The target was a THUMP-like domain-containing protein from Actinomycetes, possibly shown here as a single domain. The binder was a nanobody of 125 residues. Both chains were numbered sequentially from their first residue.

Target sequence: MAQREARLPWARRFVVTEAMPFNVKRLRAALRDRGVGRLTVKKRGVSIEPDQLRRQLRLKGDASATCVLTRAGSTQVALLVSGP

Starting nanobody: EVQLLESGGGLVQPGGSLRLSCAASGRTSGMLSLGWFRQAPGKGREFVATISIISGNPYYGDSVKGRFTISRDNSKNTAYLQMNSLRAEDTAVYYCAALVLEVLDDGGEQVTFYWGQGTQVTVSS

Structure prediction before any mutation:
């Protein structure tokens, strides 16, 4: 909490809590295991459409999460993050 | 900056077992996961398994679920892939892969895979 500098209006530090090669079925399972029903999708270096992805995930639950979709070389990866 | 030392592999009959290991060294503080991809002749690289260094959660490719088990040692720098009930279609070069979060010179962040040299697994009667 304190290390995130949440009081600064432009603080944007993320803590990675999970990482996996991107696959819709795999991401769905991980989010459902966490009870996630609301997902914020951020992306960098990939052409995945966030609204389409959220429809494919068909999430149910009371929790919220943020997912970062990116690329490591030729492999798309999904990171689950927390904070700021 | 991350070096991967692989061991295991070899020739085995269908139904047999092998265990691969991969030890990461160097700048491992940003390492997010450790695991394997494989490449059979004439095919692209296929995800096999990874274990999150952060959570300890394993993730598997569909073709190996139920037969392969990935684990890590207490240091979190070494992963093991137990391959059971091996089939001819498991024949491939298996590459250890480390996913590492890196901080760039401008303060930005990216994720990068580091790869081992690969080890041959051959399943043949």

All structures and binding effects reported here were predicted by computation, and none was measured.

The modelled site combined a flexible, basic N-terminal segment of the target (Arg4, Arg7), a strand running from Val16 to Pro21, a helix carrying Lys25 and Arg26, and a second strand region around Ala72, Thr75 and Val77. In the starting model, target Glu18 was the polar centre: binder Ser52, Ser55, Asn57 and Tyr59, all in or beside CDR2, hydrogen-bonded to it. Binder Ile54 and Leu32 lay against Val16, framework Phe47 met Pro21 and Arg26, and Phe113, late in CDR3, covered Ala72, Thr75 and Val77.

## Trial 1: p.Leu101Ile + p.Thr112Tyr

Both replacements fell in CDR3 of the starting design, the first baseline. Leu101 made marginal contact with target Val16, and Thr112 with target Ala72. Versus the baseline, the double variant was predicted to be probably the weaker binder, and the baseline stood. Ile101 lost its slight contact, while Tyr112 gained nothing over threonine. These small changes did not clearly explain the result.

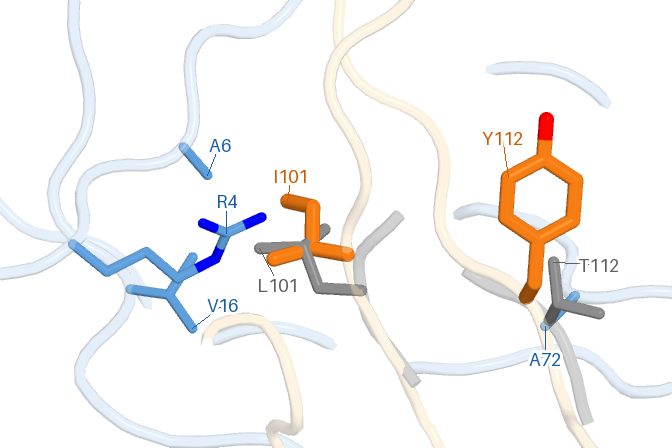
Close-up of p.Leu101Ile and p.Thr112Tyr near target Arg4, Ala6, Val16 and Ala72, with the old side chains in gray, the new ones in orange and the target residues in blue. Each close-up shows one of several predicted models, with close polar atoms joined by dashes; the text counts only contacts that most of the models share.

## Trial 2: p.Asp106Glu + p.Phe113Tyr

Asp106, in CDR3, had no steady target contact. Phe113 lay against target Ala72, Thr75 and Val77. Predicted outcome for the pair: gain of affinity. The variant became the baseline. Glu106 remained without contact, and Tyr113 kept all three of its neighbours, although the modelled pose shifted. Tyrosine preserved the aromatic ring and added a polar hydroxyl, which may have suited this partly polar surface, but the two replacements were not separated.

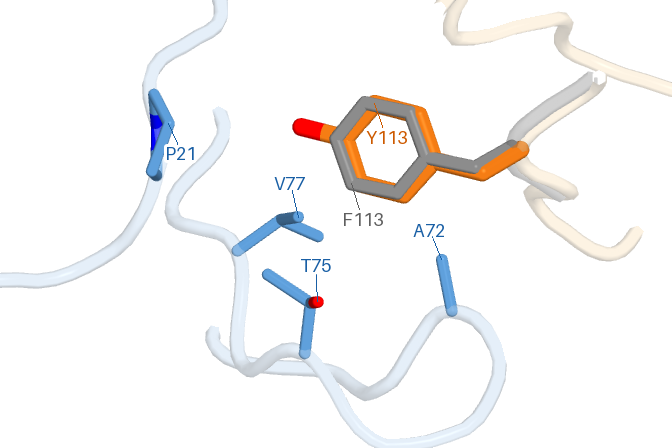
Close-up of p.Phe113Tyr beside target Pro21, Ala72, Thr75 and Val77.

## Trial 3: p.Ser55Val + p.Leu101Ile

In the new baseline, Ser55 in CDR2 hydrogen-bonded to target Glu18, and Leu101 rested against target Ala6. The double replacement, when compared with the baseline, was predicted to produce equivalent binding, and the baseline was retained. Val55 lost the hydrogen bond but packed against Thr17 and Glu18, while Ile101 had no steady contact. Nearby, Ser52 exchanged its bond to Glu18 for one to the backbone of Ala19. The apolar contact of valine may have offset the lost polar one.

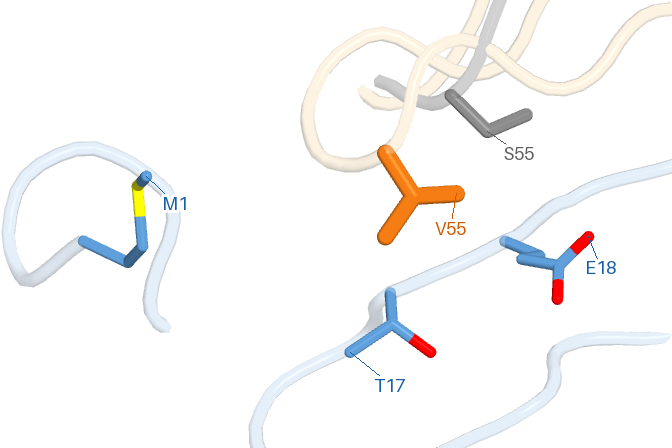
Close-up of p.Ser55Val beside target Met1, Thr17 and Glu18.

## Trial 4: p.Ser52Asn + p.Glu102Arg + p.Leu104Gly + p.Asp105Tyr

Ser52, in CDR2, hydrogen-bonded to target Glu18. The three CDR3 residues, Glu102, Leu104 and Asp105, had no steady target contact. Once the four replacements were adopted, the binder was predicted to bind the target more tightly, and this variant became the baseline. The side chain of Asn52 hydrogen-bonded to the backbone of Ala19 and packed against that residue; the CDR3 replacements still touched nothing steadily. Ile54 lost its packing on Val16 and Thr17. The longer amide side chain of asparagine plausibly helped, but the CDR3 changes could not be excluded as contributors.

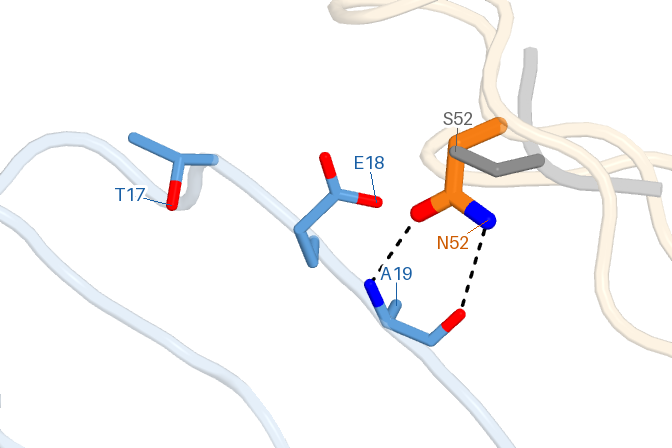
Close-up of p.Ser52Asn beside target Thr17, Glu18 and Ala19.

## Trial 5: p.Gly107Glu + p.Glu109Tyr

Both positions lay in CDR3. Gly107 grazed target Pro9, and Glu109 packed against target Trp10 and Ala11. Binding affinity following the two replacements was predicted to turn out unchanged, so the baseline was kept. Tyr109 moved to Leu8, Pro9 and Arg44, with its backbone hydrogen-bonded to Arg44; Glu107 only brushed Arg7. One set of contacts appeared to have been exchanged for another of similar value.

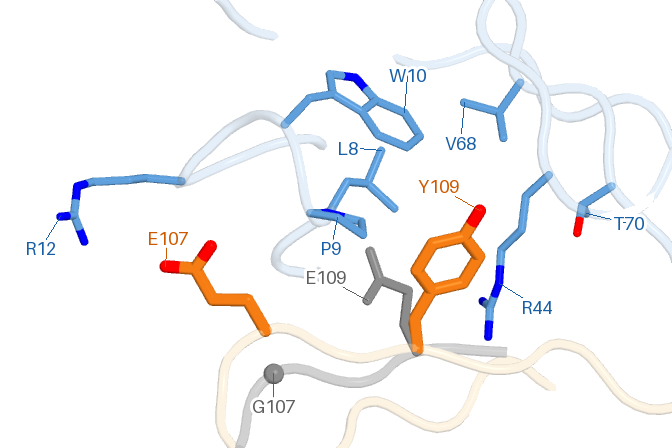
Close-up of p.Glu109Tyr and p.Gly107Glu near target Leu8, Pro9, Trp10, Arg12, Arg44, Val68 and Thr70.

## Trial 6: p.Ser55Glu + p.Tyr59Trp + p.Glu109Asp + p.Thr112Ser

Ser55 hydrogen-bonded to target Glu18. Tyr59 did the same, also bonded to Arg34, and packed against Glu18, Met20 and Arg26. Glu109 contacted Trp10 and Ala11, and Thr112 slightly touched Ala72. Versus the baseline, the quadruple variant was predicted to be probably the weaker binder, and it was not carried forward. Trp59 gained packing on Ala29 and Ala30 but lost the bond to Arg34. Asp109 reached Leu8 and Ala11, and Ser112 changed little. Glu55 lost its hydrogen bond, perhaps because its negative charge was unwelcome beside Glu18.

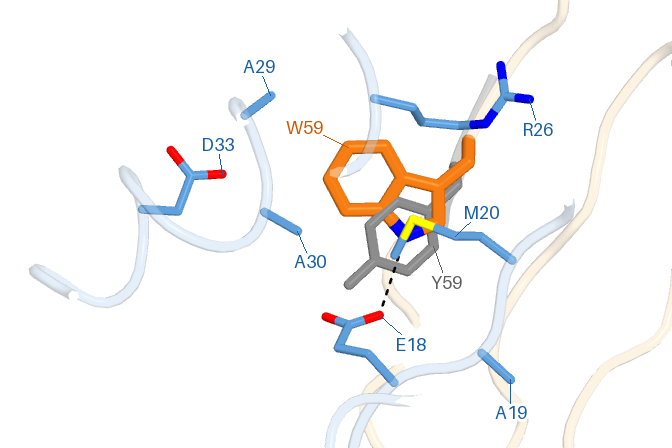
Close-up of p.Tyr59Trp among target Glu18, Ala19, Met20, Arg26, Ala29, Ala30 and Asp33.

## Trial 7: p.Ser55Asp + p.Gly104Ser + p.Glu106Met + p.Val111Asn

Ser55 again hydrogen-bonded to target Glu18, and Val111, in CDR3, packed against target Ala72. Gly104 and Glu106 had no steady contact. Predicted outcome for the four replacements: a large loss of affinity. The baseline stood. The variant could not be placed reliably on the target, so no new contacts could be interpreted. An acidic residue near Glu18 was one possible cause among the four changes.

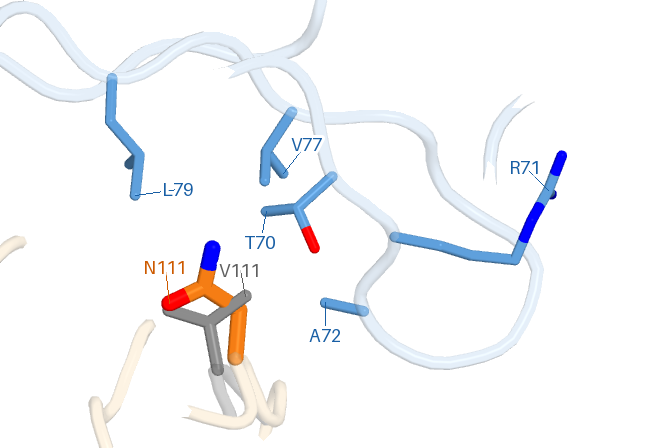
Close-up of p.Val111Asn, with the variant laid onto the earlier design's pose, near target Thr70, Arg71, Ala72, Val77 and Leu79.

## Trial 8: p.Tyr59Leu + p.Glu109Leu

Tyr59 hydrogen-bonded to target Glu18 and Arg34 and packed against Glu18, Met20 and Arg26; Glu109 contacted Trp10 and Ala11. The double replacement, when compared with the baseline, was predicted to produce much looser binding, and the baseline was retained. Leu109 found apolar neighbours in Phe14, Thr70 and Leu79, but Leu59 kept only Met20. The bonds from Asn52 to Ala19 and from Ser55 to Glu18 also disappeared. Loss of the tyrosine's polar group and ring probably contributed.

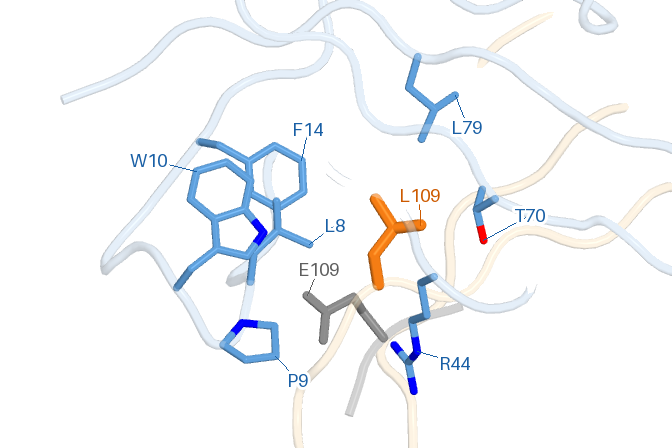
Close-up of p.Glu109Leu near target Leu8, Pro9, Trp10, Phe14, Arg44, Thr70 and Leu79.

## Trial 9: p.Leu101His + p.Gly107Arg

Leu101 no longer had a steady target contact in this baseline, and Gly107 only grazed target Pro9. Once the two replacements were adopted, the binder was predicted to bind the target as before, and the baseline was unchanged. His101 lightly touched Phe14 and Val16, while the backbone of Arg107 hydrogen-bonded to Arg44. The added contacts were probably too minor to matter.

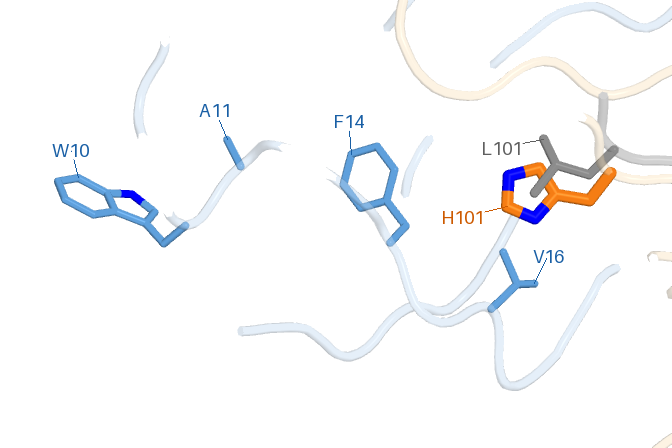
Close-up of p.Leu101His near target Trp10, Ala11, Phe14 and Val16.

## Trial 10: p.Ile54Val + p.Leu99Phe + p.Gly104Ser + p.Glu109Leu

Ile54, in CDR2, made slight contact with target Val16. In CDR3, Leu99 packed against Val77 and Glu109 against Trp10 and Ala11, while Gly104 was free of the target. Binding affinity following these replacements was predicted to turn out far lower, and the baseline was kept. No trustworthy placement was obtained, so the contacts could not show which replacement was responsible.

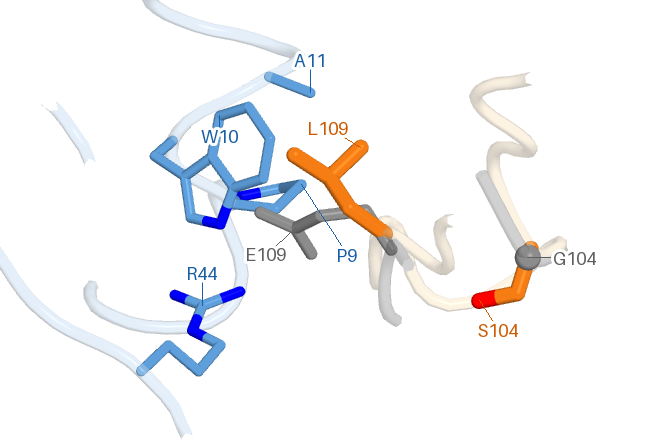
Close-up of p.Glu109Leu and p.Gly104Ser, with the variant laid onto the earlier design's pose, near target Pro9, Trp10, Ala11 and Arg44.

## Trial 11: p.Leu32Phe + p.Tyr105Phe

Leu32, in CDR1, packed against target Val16 and Ala19. Tyr105, in CDR3, had no steady contact. Versus the baseline, the double variant was predicted to be probably the weaker binder, and the baseline stood. Phe32 in fact spread over Val16, Thr17, Glu18 and Ala19, whereas Phe105 remained without contact. Asn52 gave up the backbone of Ala19 for Glu18 and the backbone of Thr17. The bulkier ring may have disturbed that arrangement.

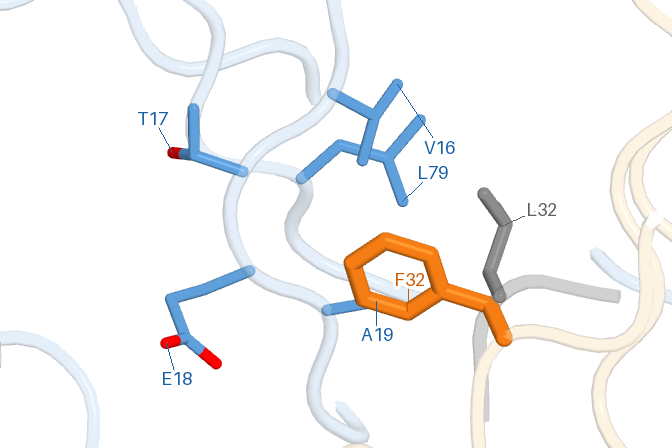
Close-up of p.Leu32Phe near target Val16, Thr17, Glu18, Ala19 and Leu79.

## Trial 12: p.Tyr59Ile + p.Gly104Asn

Tyr59 retained its bonds to target Glu18 and Arg34 and its packing on Glu18, Met20 and Arg26; Gly104 touched nothing steadily. Predicted outcome for the pair: loss of affinity. The baseline was retained. Ile59 preserved the packing but not the hydrogen bonds, and Asn104 stayed without contact. Ser55 also lost its bond to Glu18. Isoleucine has no hydroxyl with which to replace the polar contacts, which probably counted against it.

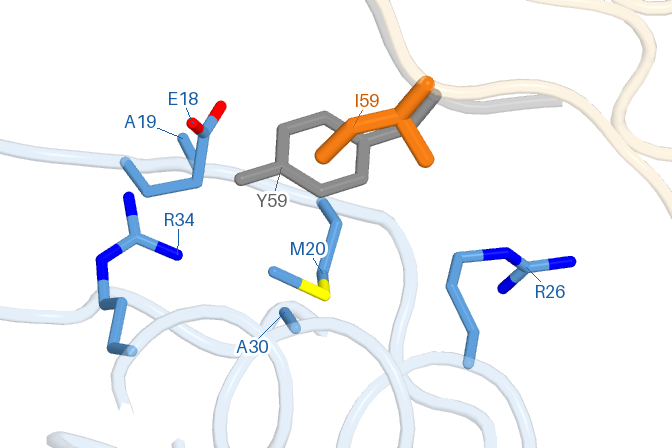
Close-up of p.Tyr59Ile near target Glu18, Ala19, Met20, Arg26, Ala30 and Arg34.

## Trial 13: p.Ile54Gly + p.Glu109Ser

Ile54 made only slight contact with target Val16, and Glu109 packed against target Trp10 and Ala11. The double replacement, when compared with the baseline, was predicted to produce tighter binding, and it became the baseline. Gly54 merely grazed Met1. Ser109 packed against Ala6 and formed two kinds of hydrogen bond to the backbone of Arg7, one from its own backbone and one from its side chain. A small polar residue may have suited this exposed loop, although the contribution of Gly54 was not isolated.

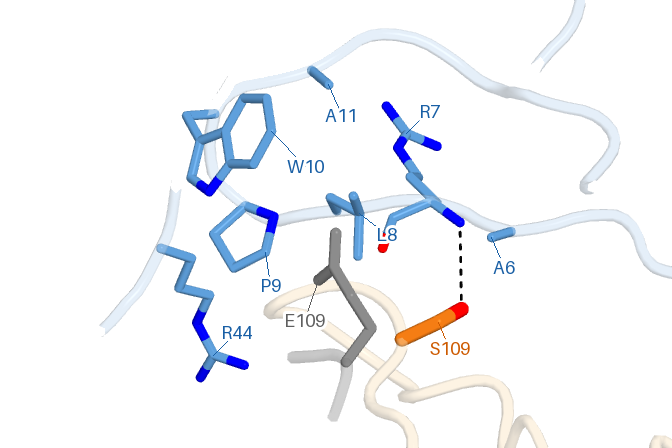
Close-up of p.Glu109Ser near target Ala6, Arg7, Leu8, Pro9, Trp10, Ala11 and Arg44.

## Trial 14: p.Asn52Asp + p.Ser109Thr

Asn52 packed against target Glu18 and hydrogen-bonded to the backbone of Ala19, while Ser109 held Ala6 and the backbone of Arg7. Once both replacements were adopted, the binder was predicted to bind the target much more loosely, and the baseline stood. Thr109 kept its predecessor's contacts and added packing on Arg7. Asp52 kept the bond to Ala19 and gained a salt bridge with Arg4, but placed a negative charge close to Glu18. That repulsion was a plausible cause.

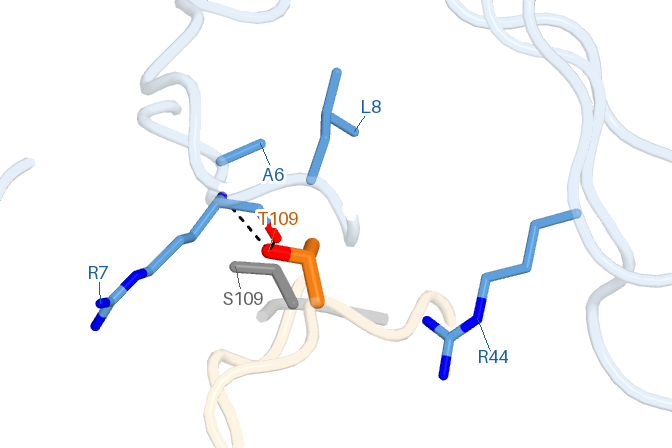
Close-up of p.Ser109Thr near target Ala6, Arg7, Leu8 and Arg44.

## Trial 15: p.Tyr59Lys + p.Gly108Glu

Tyr59 hydrogen-bonded to target Glu18 and packed against Glu18, Met20 and Arg26. Gly108, in CDR3, lightly touched Arg7, Leu8 and Pro9. Binding affinity following the two replacements was predicted to turn out far lower, and the baseline was kept. Lys59 formed a salt bridge with Glu18 and Glu108 formed one with Arg44, yet neither rescued the variant. Lys59 also sat near the like charge of Arg34, which may have been unfavourable.

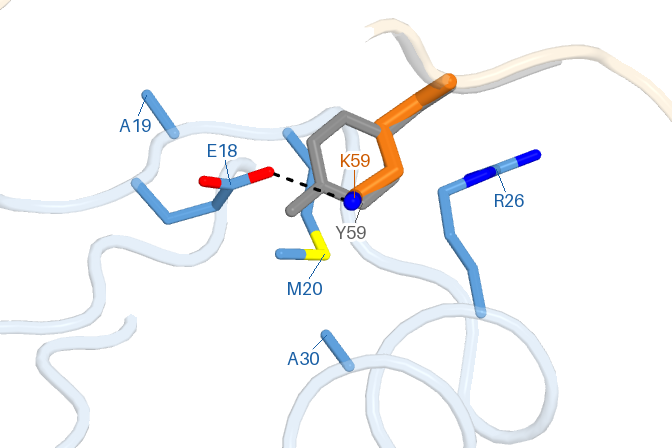
Close-up of p.Tyr59Lys near target Glu18, Ala19, Met20, Arg26 and Ala30.

## Trial 16: p.Asn52Ser + p.Gly54Ile + p.Ser109Glu + p.Tyr113Phe

Asn52 contacted target Glu18 and the backbone of Ala19, Gly54 grazed Met1, Ser109 held Ala6 and the backbone of Arg7, and Tyr113 packed against Ala72 and Thr75. Versus the baseline, the quadruple variant was predicted to be probably a much weaker binder, and the baseline remained in place. Ser52 bonded to Glu18, Ile54 packed against Val16 and Thr17, and Phe113 kept its contacts. Glu109 retained only a backbone hydrogen bond to Arg44. Loss of the polar contacts to Arg7 and Ala19 may have outweighed the added apolar packing.

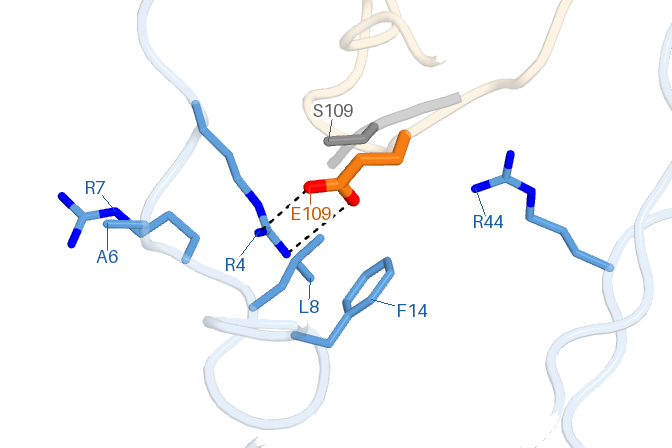
Close-up of p.Ser109Glu near target Arg4, Ala6, Arg7, Leu8, Phe14 and Arg44.

## The final design

The best design overall was the variant adopted in trial 13. It was predicted to bind far more tightly than the starting nanobody, and its modelled interface was confident.

Final nanobody: EVQLLESGGGLVQPGGSLRLSCAASGRTSGMLSLGWFRQAPGKGREFVATINIGSGNPYYGDSVKGRFTISRDNSKNTAYLQMNSLRAEDTAVYYCAALVLRVGYEGGSQVTYYWGQGTQVTVSS

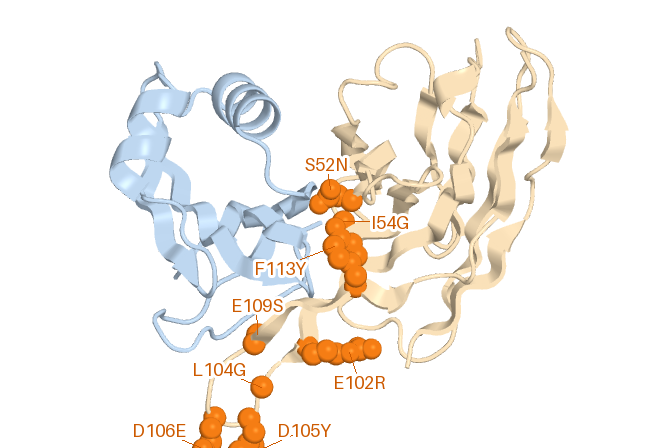
The whole final complex, with the target in pale blue, the binder in pale orange and the side chains that differ from the start as orange spheres.

## What this target favoured in a binder

The predictions favoured a polar, uncharged CDR2 around target Glu18. Asparagine at position 52 served best in the combinations tried, reaching the backbone of Ala19. Serine at 55 was a sound choice and valine appeared tolerable, whereas acidic residues at 52 or 55 occurred only in variants predicted to be weaker. Tyr59 combined a hydrogen bond to Glu18 with packing on Met20 and Arg26; tryptophan, leucine, isoleucine and lysine all appeared in weaker variants, though never alone.

At position 109, small, polar serine was favoured for meeting Ala6 and the backbone of Arg7. Leucine there accompanied large predicted losses twice, while tyrosine roughly matched the earlier glutamate. Position 113 called for an aromatic side chain, with tyrosine the better supported choice. Leucine at 32 suited the apolar patch of Val16 and Ala19, and Phe37 and Phe47, never varied, supplied further packing.

Glycine at 54 belonged to the best design, but its own effect remained unknown. Positions 101 and 107 tolerated some change. Above all, added contacts or salt bridges did not guarantee a better prediction: extra negative charge near Glu18 and the loss of Tyr59 were the clearest things to avoid, with the reservation that most replacements had been tested together.